Client: A loop aspartate on my target, an ester cyclase, sits among several arginines of my 82-residue minibinder.

The target sequence is: MNAEYNKKLVADMYVALNTKNLDAHDKYWHQDMIWHGPPGFGDIHGLENFKEQVMKPFYAAFPDYYVENDIVVANDTWVSATGYLTGTHKGTYLDIEPTDKLIKMQFSDFWLVKDGKFSENFVMVDNYSVLKQMGITFK

The starting binder is: GYSFDLEFDLTDSKEGRAQRKKFRRILMRAIVHAMQEEGPEGMRDLVRAAQKNPDLMKMFEQQMARFGGLAVLQKLVAEVNN

The predicted pose of the binder on its target:
Amino acid sequence: MNAEYNKKLVADMYVALNTKNLDAHDKYWHQDMIWHGPPGFGDIHGLENFKEQVMKPFYAAFPDYYVENDIVVANDTWVSATGYLTGTHKGTYLDIEPTDKLIKMQFSDFWLVKDGKFSENFVMVDNYSVLKQMGITFK
Amino acid sequence: GYSFDLEFDLTDSKEGRAQRKKFRRILMRAIVHAMQEEGPEGMRDLVRAAQKNPDLMKMFEQQMARFGGLAVLQKLVAEVNN
């Protein structure tokens, strides 16, 4: 696949994320995909595990979850994006009970594309900033 | 101080994942309380308690890593062991 296809693939996948349509993700991801989480989260193997262990908890934590990209770059095999996620902290996240605070998470992700679908995703999120936005600071 | 009497189910079963999630929540509440209410001495007390169980200490490291606190934890461990 070429860079323009891979940029569109990410854009279309974000539309599915922003509509909270879990079943739509079957079009964008390989079933045996690997998700490489931000520090402290480890790896998730398989699209159904990713839906259950990552997507559903995110939607529960931030029901108004919305993602927007700032920068998107791609080649024939990779696409990367920077951007931010906004949401109101309404469910458990980082093992912290809801604070009702508005959260803005900056992210930087890479996706490997094979046969027109995402096979791997590498995630960086500044969760220290998220903790501070929840009102938790170090003494 | 802190006291933990934990027995981890390390299997990838539904019950094991639920148990670990519950313990992560308890530990995170303790971390937040120590950081916000007790300061460095409370954090050292938590480290002393967590060091008694290697699985609990590993979980503590993972929680601290999530928000860039691993260097802080390493410093606290050194302080406790001296």

Consultant: That is target D95, which forms salt bridges with binder R24 and R66. The binder's first and third helices also cover a hydrophobic patch that includes target L131, I136 and F138. All structures and binding effects here come from computer models, not measurements.

Client: How does the A65→W variant compare with the start?

Consultant: It is predicted to bind more weakly, so the start remains the working design. Binder A65, in helix 3, grazes target P39 and G40, and with tryptophan there is no reliable bound arrangement. The large ring probably lacks room against that loop.

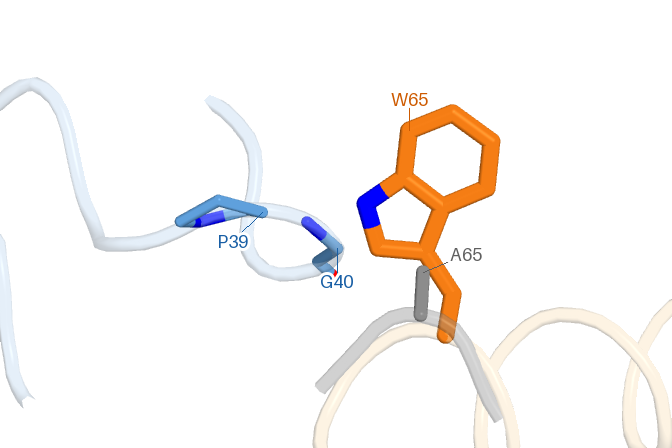
A65→W beside target P39 and G40, with the old side chain gray, the new one orange and target residues blue. In every panel, a dashed line is a polar contact in that particular model; some don't hold up in repeat predictions, and the text doesn't count them.

Client: Is G69→M expected to improve, impair or maintain binding?

Consultant: It is predicted to improve binding, and this variant becomes the working design. The glycine in binder helix 4 has no stable contact, whereas methionine lies against target Y128, L131 and F138. Binder F67 also gains target I96. Covering this hydrophobic surface seems to outweigh losing binder R66's salt bridge and binder R25's contact with target T92.

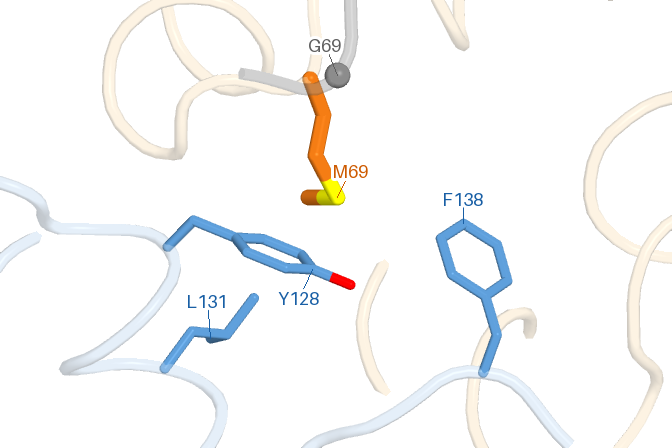
G69→M with target Y128, L131 and F138.

Client: Could Q36→E boost binding?

Consultant: No, it is expected to reduce it. Binder Q36, in helix 1, hydrogen-bonds to the backbone of target G135 and rests on I136, while glutamate only skims them. Its side chain cannot donate a hydrogen bond, which may explain the loss.

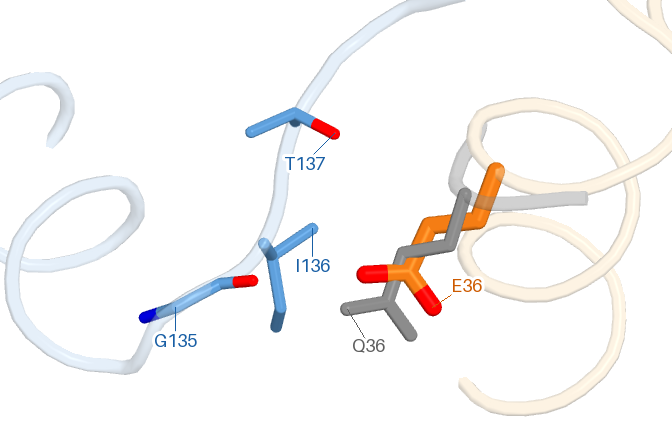
Q36→E with target G135, I136 and T137.

Client: What happens to affinity with P40→E?

Consultant: Predicted affinity rises, and the replacement is kept. Proline, in binder helix 2, makes no lasting contact, but glutamate leans on target F138. No salt bridge appears, so the benefit may come from its methylene groups meeting the ring.

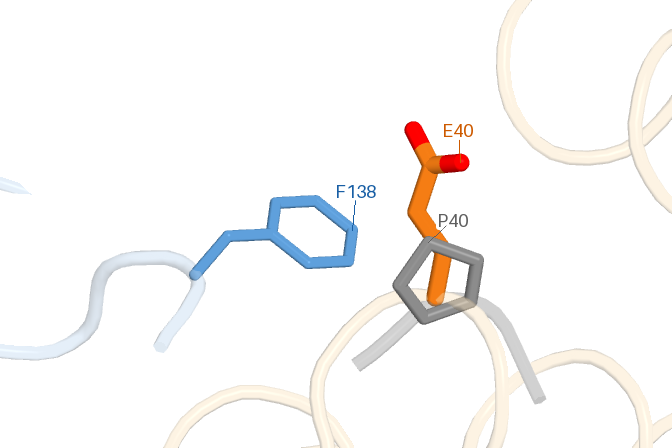
P40→E with target F138.

Client: How does E37→W compare with the working design?

Consultant: It binds more weakly in the predictions. Binder E37, in helix 1, uses its backbone to hydrogen-bond with target K139, which tryptophan merely brushes. The bulky ring may shift that backbone out of position.

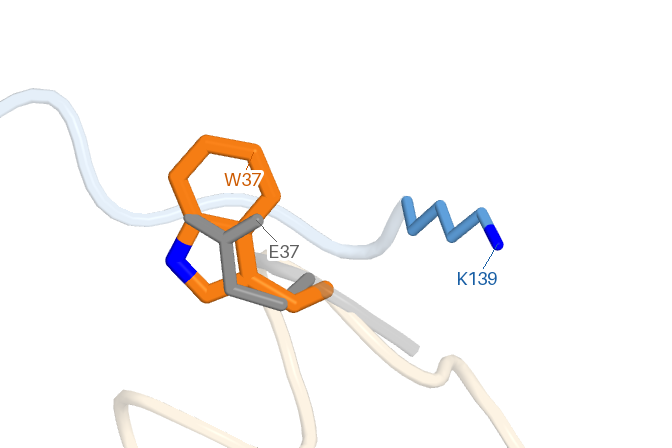
E37→W with target K139.

Client: What is your estimate for V72→L?

Consultant: It is expected to improve binding, and it joins the working design. Valine, in binder helix 4, hardly reaches target F138, while leucine, one carbon longer, settles against it. That reach apparently pays, although binder M69 loses its contact with the same ring.

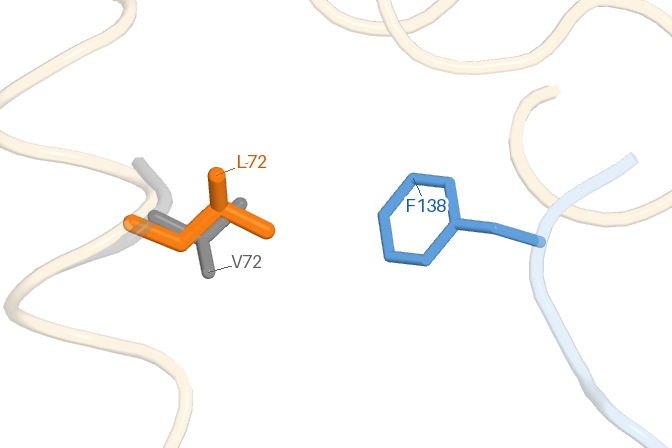
V72→L with target F138.

Client: Could E37→G strengthen binding?

Consultant: No, predicted binding drops sharply. The binder no longer has a dependable placement that would preserve the backbone bond to target K139. Glycine could make that bond in principle, so I suspect its flexibility loosens the end of helix 1.

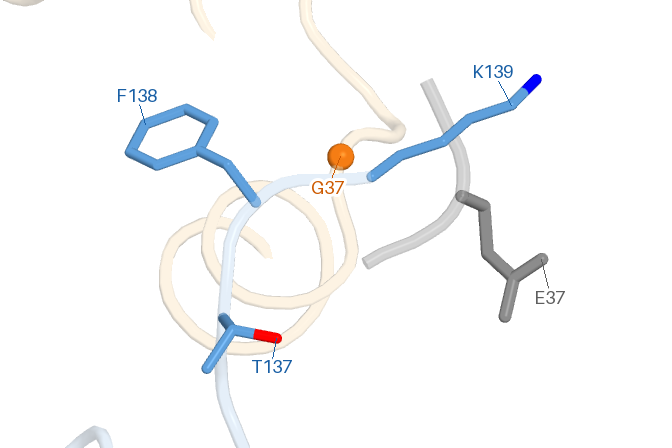
E37→G laid onto the earlier design's pose, with target T137, F138 and K139.

Client: What does R24→P do to affinity?

Consultant: Computed affinity falls steeply. Binder R24, in helix 1, lies against target D95 and forms a salt bridge with it, whereas the variant cannot be placed with confidence. Proline removes the charge and tends to break helices, and either could be responsible.

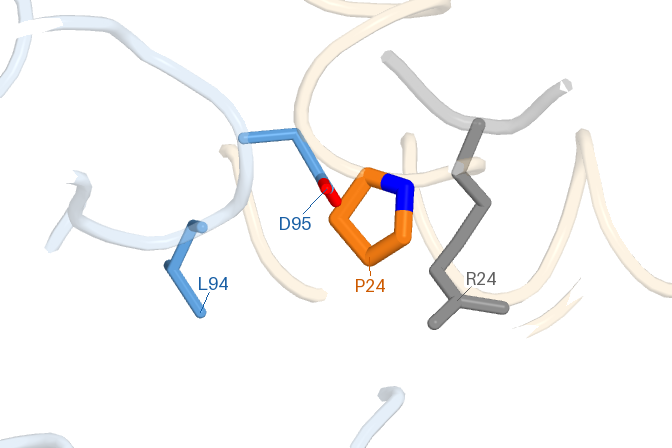
R24→P overlaid on the earlier design's pose, with target L94 and D95.

Client: How does the F67→I variant bind?

Consultant: More tightly, by prediction, so it becomes the working design. Phenylalanine, in binder helix 3, touches target L94, I96, N127 and L131, while isoleucine keeps only L131. Elsewhere, binder R66 regains its salt bridge, and binder A65 and E40 settle on target P39 and F138 respectively. However, binder Q36 and Q63 lose hydrogen bonds to the target backbone, and binder M35 leaves target I136. The smaller side chain may let the helix seat better, but these mixed changes do not establish the cause.

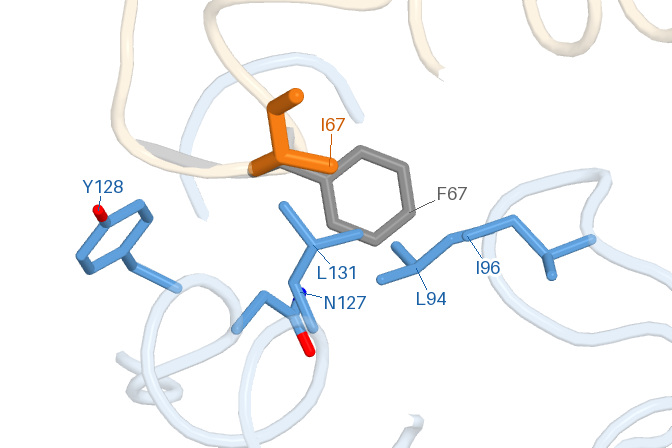
F67→I with target L94, I96, N127, Y128 and L131.

Client: Does R66→T help, hurt or make no difference?

Consultant: It is predicted to impair binding. Threonine, in binder helix 3, retains the packing against target G40 and F41 and the backbone bond to N127. It lacks arginine's salt bridge to target D95 and hydrogen bond to the G40 backbone, suggesting that the long, charged side chain matters.

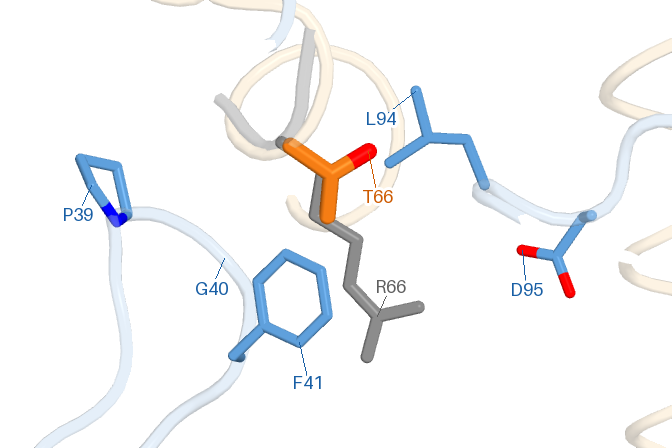
R66→T with target P39, G40, F41, L94 and D95.

Client: Could K21→R boost binding?

Consultant: No, modelled binding stays about level, and lysine remains. This position in binder helix 1 has no persistent contact, and arginine only grazes target D95. It probably sits too far away for a useful salt bridge.

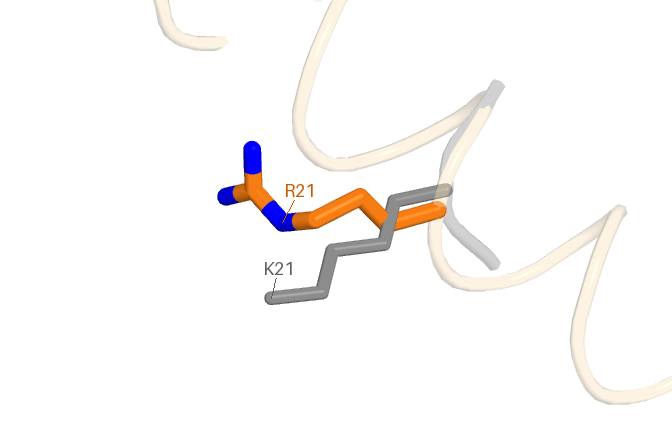
K21→R, with no target residue close enough to be drawn.

Client: What happens to affinity with M69→I?

Consultant: Predicted affinity falls. In the current working design, binder M69 touches both target Y128 and F138. Isoleucine reaches only Y128, and binder E40 also loses F138, despite gains elsewhere. Methionine's longer, unbranched chain seems better able to span the two rings.

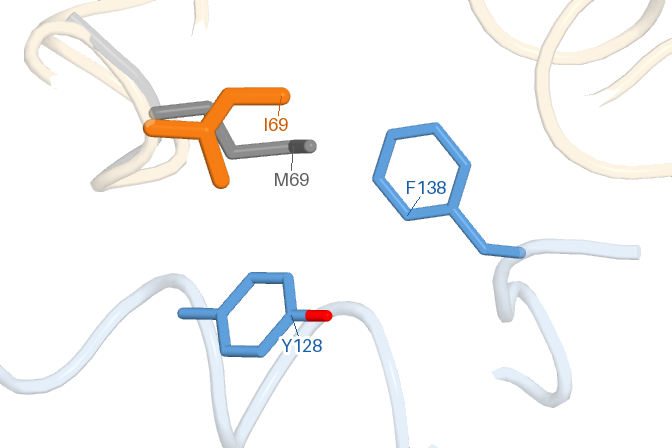
M69→I with target Y128 and F138.

Client: How does A65→G compare with the working design?

Consultant: It is expected to bind more weakly. Binder A65 now rests on target P39, which glycine scarcely meets. Losing the methyl group probably costs both packing and helix stability, even though binder Q36 recovers its hydrogen bond.

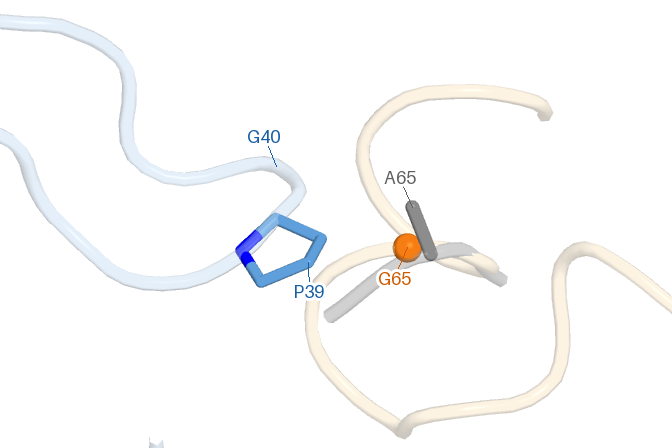
A65→G with target P39 and G40.

Client: What is your estimate for R66→G?

Consultant: It impairs predicted binding. Glycine gives up the salt bridge to target D95, the hydrogen bonds to G40 and N127, and firm contact with G40 and F41. As with threonine, the likely problem is that it cannot link the target's two loops as arginine does.

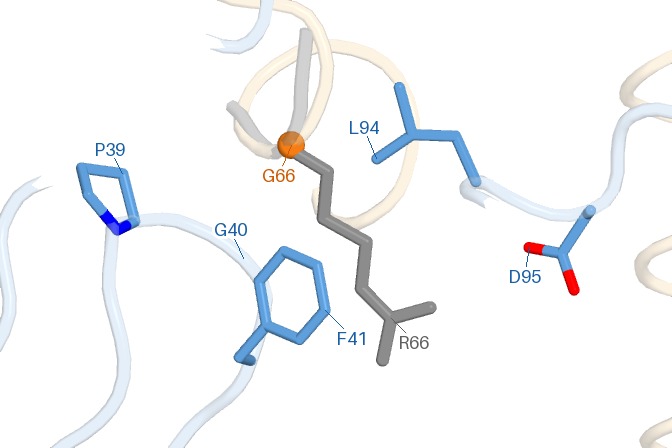
R66→G with target P39, G40, F41, L94 and D95.

Client: Could M28→S strengthen binding?

Consultant: No, it is predicted to reduce it greatly. Binder M28, in helix 1, lies across target D95 and I96. Serine adds a hydrogen bond to D95 but loses I96, while binder Q63 trades its bond to D95 for one to the backbone of target L94. A small polar group appears to be a poor substitute for hydrophobic cover here.

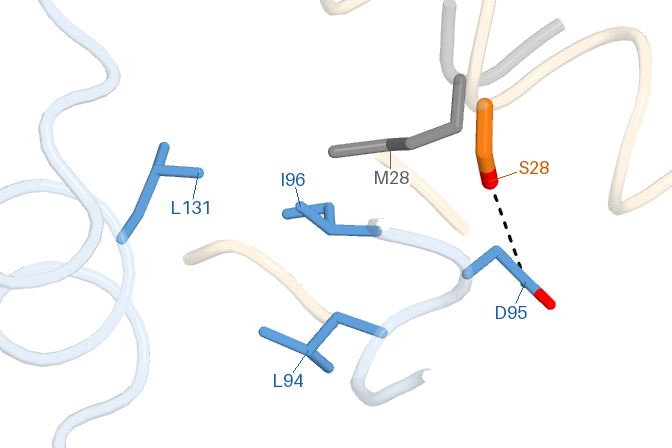
M28→S with target L94, D95, I96 and L131.

Client: What does G39→W do to affinity?

Consultant: Modelled affinity falls a long way. Binder G39 sits in the loop after helix 1, lightly touching target F138 and K139, and the variant has no convincing docked position. The turn may need glycine's flexibility, or simply lack space for tryptophan.

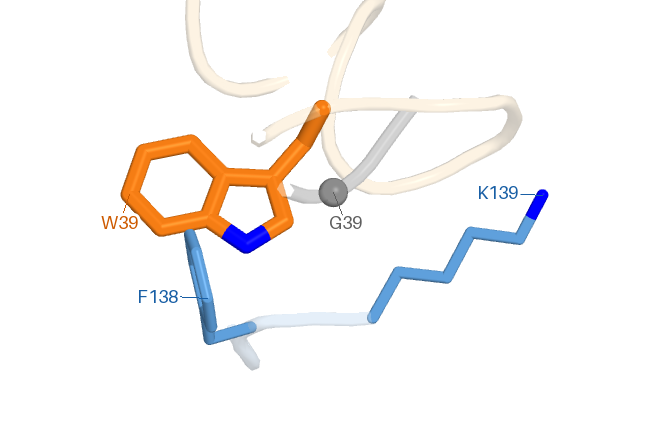
G39→W laid onto the earlier design's pose, with target F138 and K139.

Client: How does the R29→L variant bind?

Consultant: Far more weakly, according to the predictions. Binder R29, in helix 1, forms a salt bridge with target E97, and with leucine the binder's placement becomes uncertain. That charge pair probably helps anchor the helix.

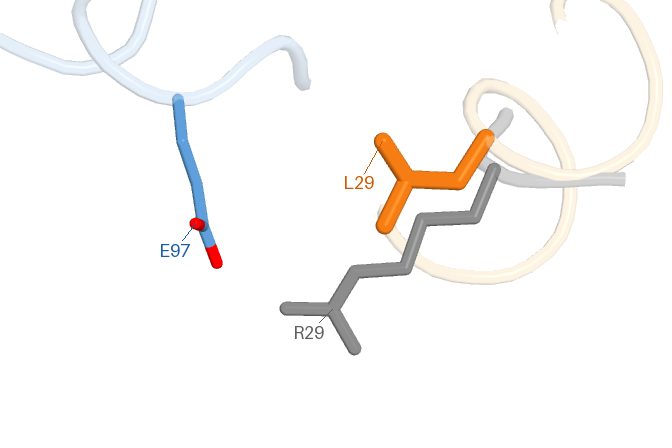
R29→L overlaid on the earlier design's pose, with target E97.

Client: Which design ranks highest overall?

Consultant: The variant carrying P40→E/F67→I/G69→M/V72→L. It is predicted to bind far better than the start, with a confidently modelled interface.

Its sequence is: GYSFDLEFDLTDSKEGRAQRKKFRRILMRAIVHAMQEEGEEGMRDLVRAAQKNPDLMKMFEQQMARIGMLALLQKLVAEVNN

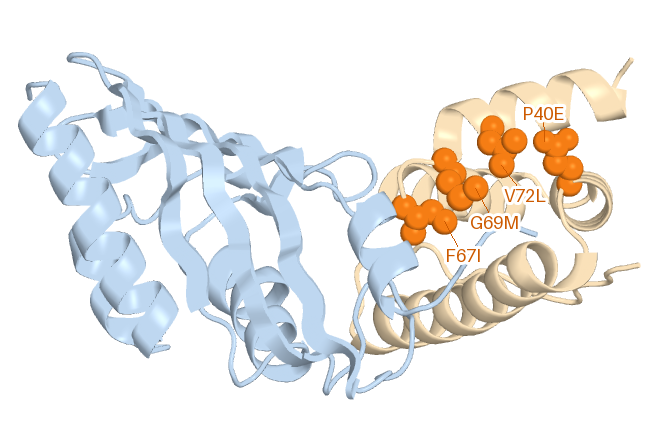
The whole final complex, with the target pale blue, the binder pale orange and side chains that differ from the start as orange spheres.

Client: What does this target want from a binder?

Consultant: The predictions favor arginines facing its acidic loop: binder R24 and R66 for target D95, and binder R29 for target E97. Beside them, binder M28 supplies a long hydrophobic chain over target I96.

They also favor side chains that fit the hydrophobic patch. Binder M69 spans target Y128 and F138, binder L72 and E40 add contact with F138, and binder I67 rests on target L131. Bigger is not always better, since isoleucine outranks phenylalanine at binder position 67, and alanine outranks both tryptophan and glycine at 65.

Near the target's tail, they favor keeping binder Q36, E37 and G39. They argue against shortening the salt-bridging arginines, putting proline or glycine at the helical contact positions tried, placing a small polar residue at binder position 28, and crowding the end of helix 1 or the following turn with tryptophan.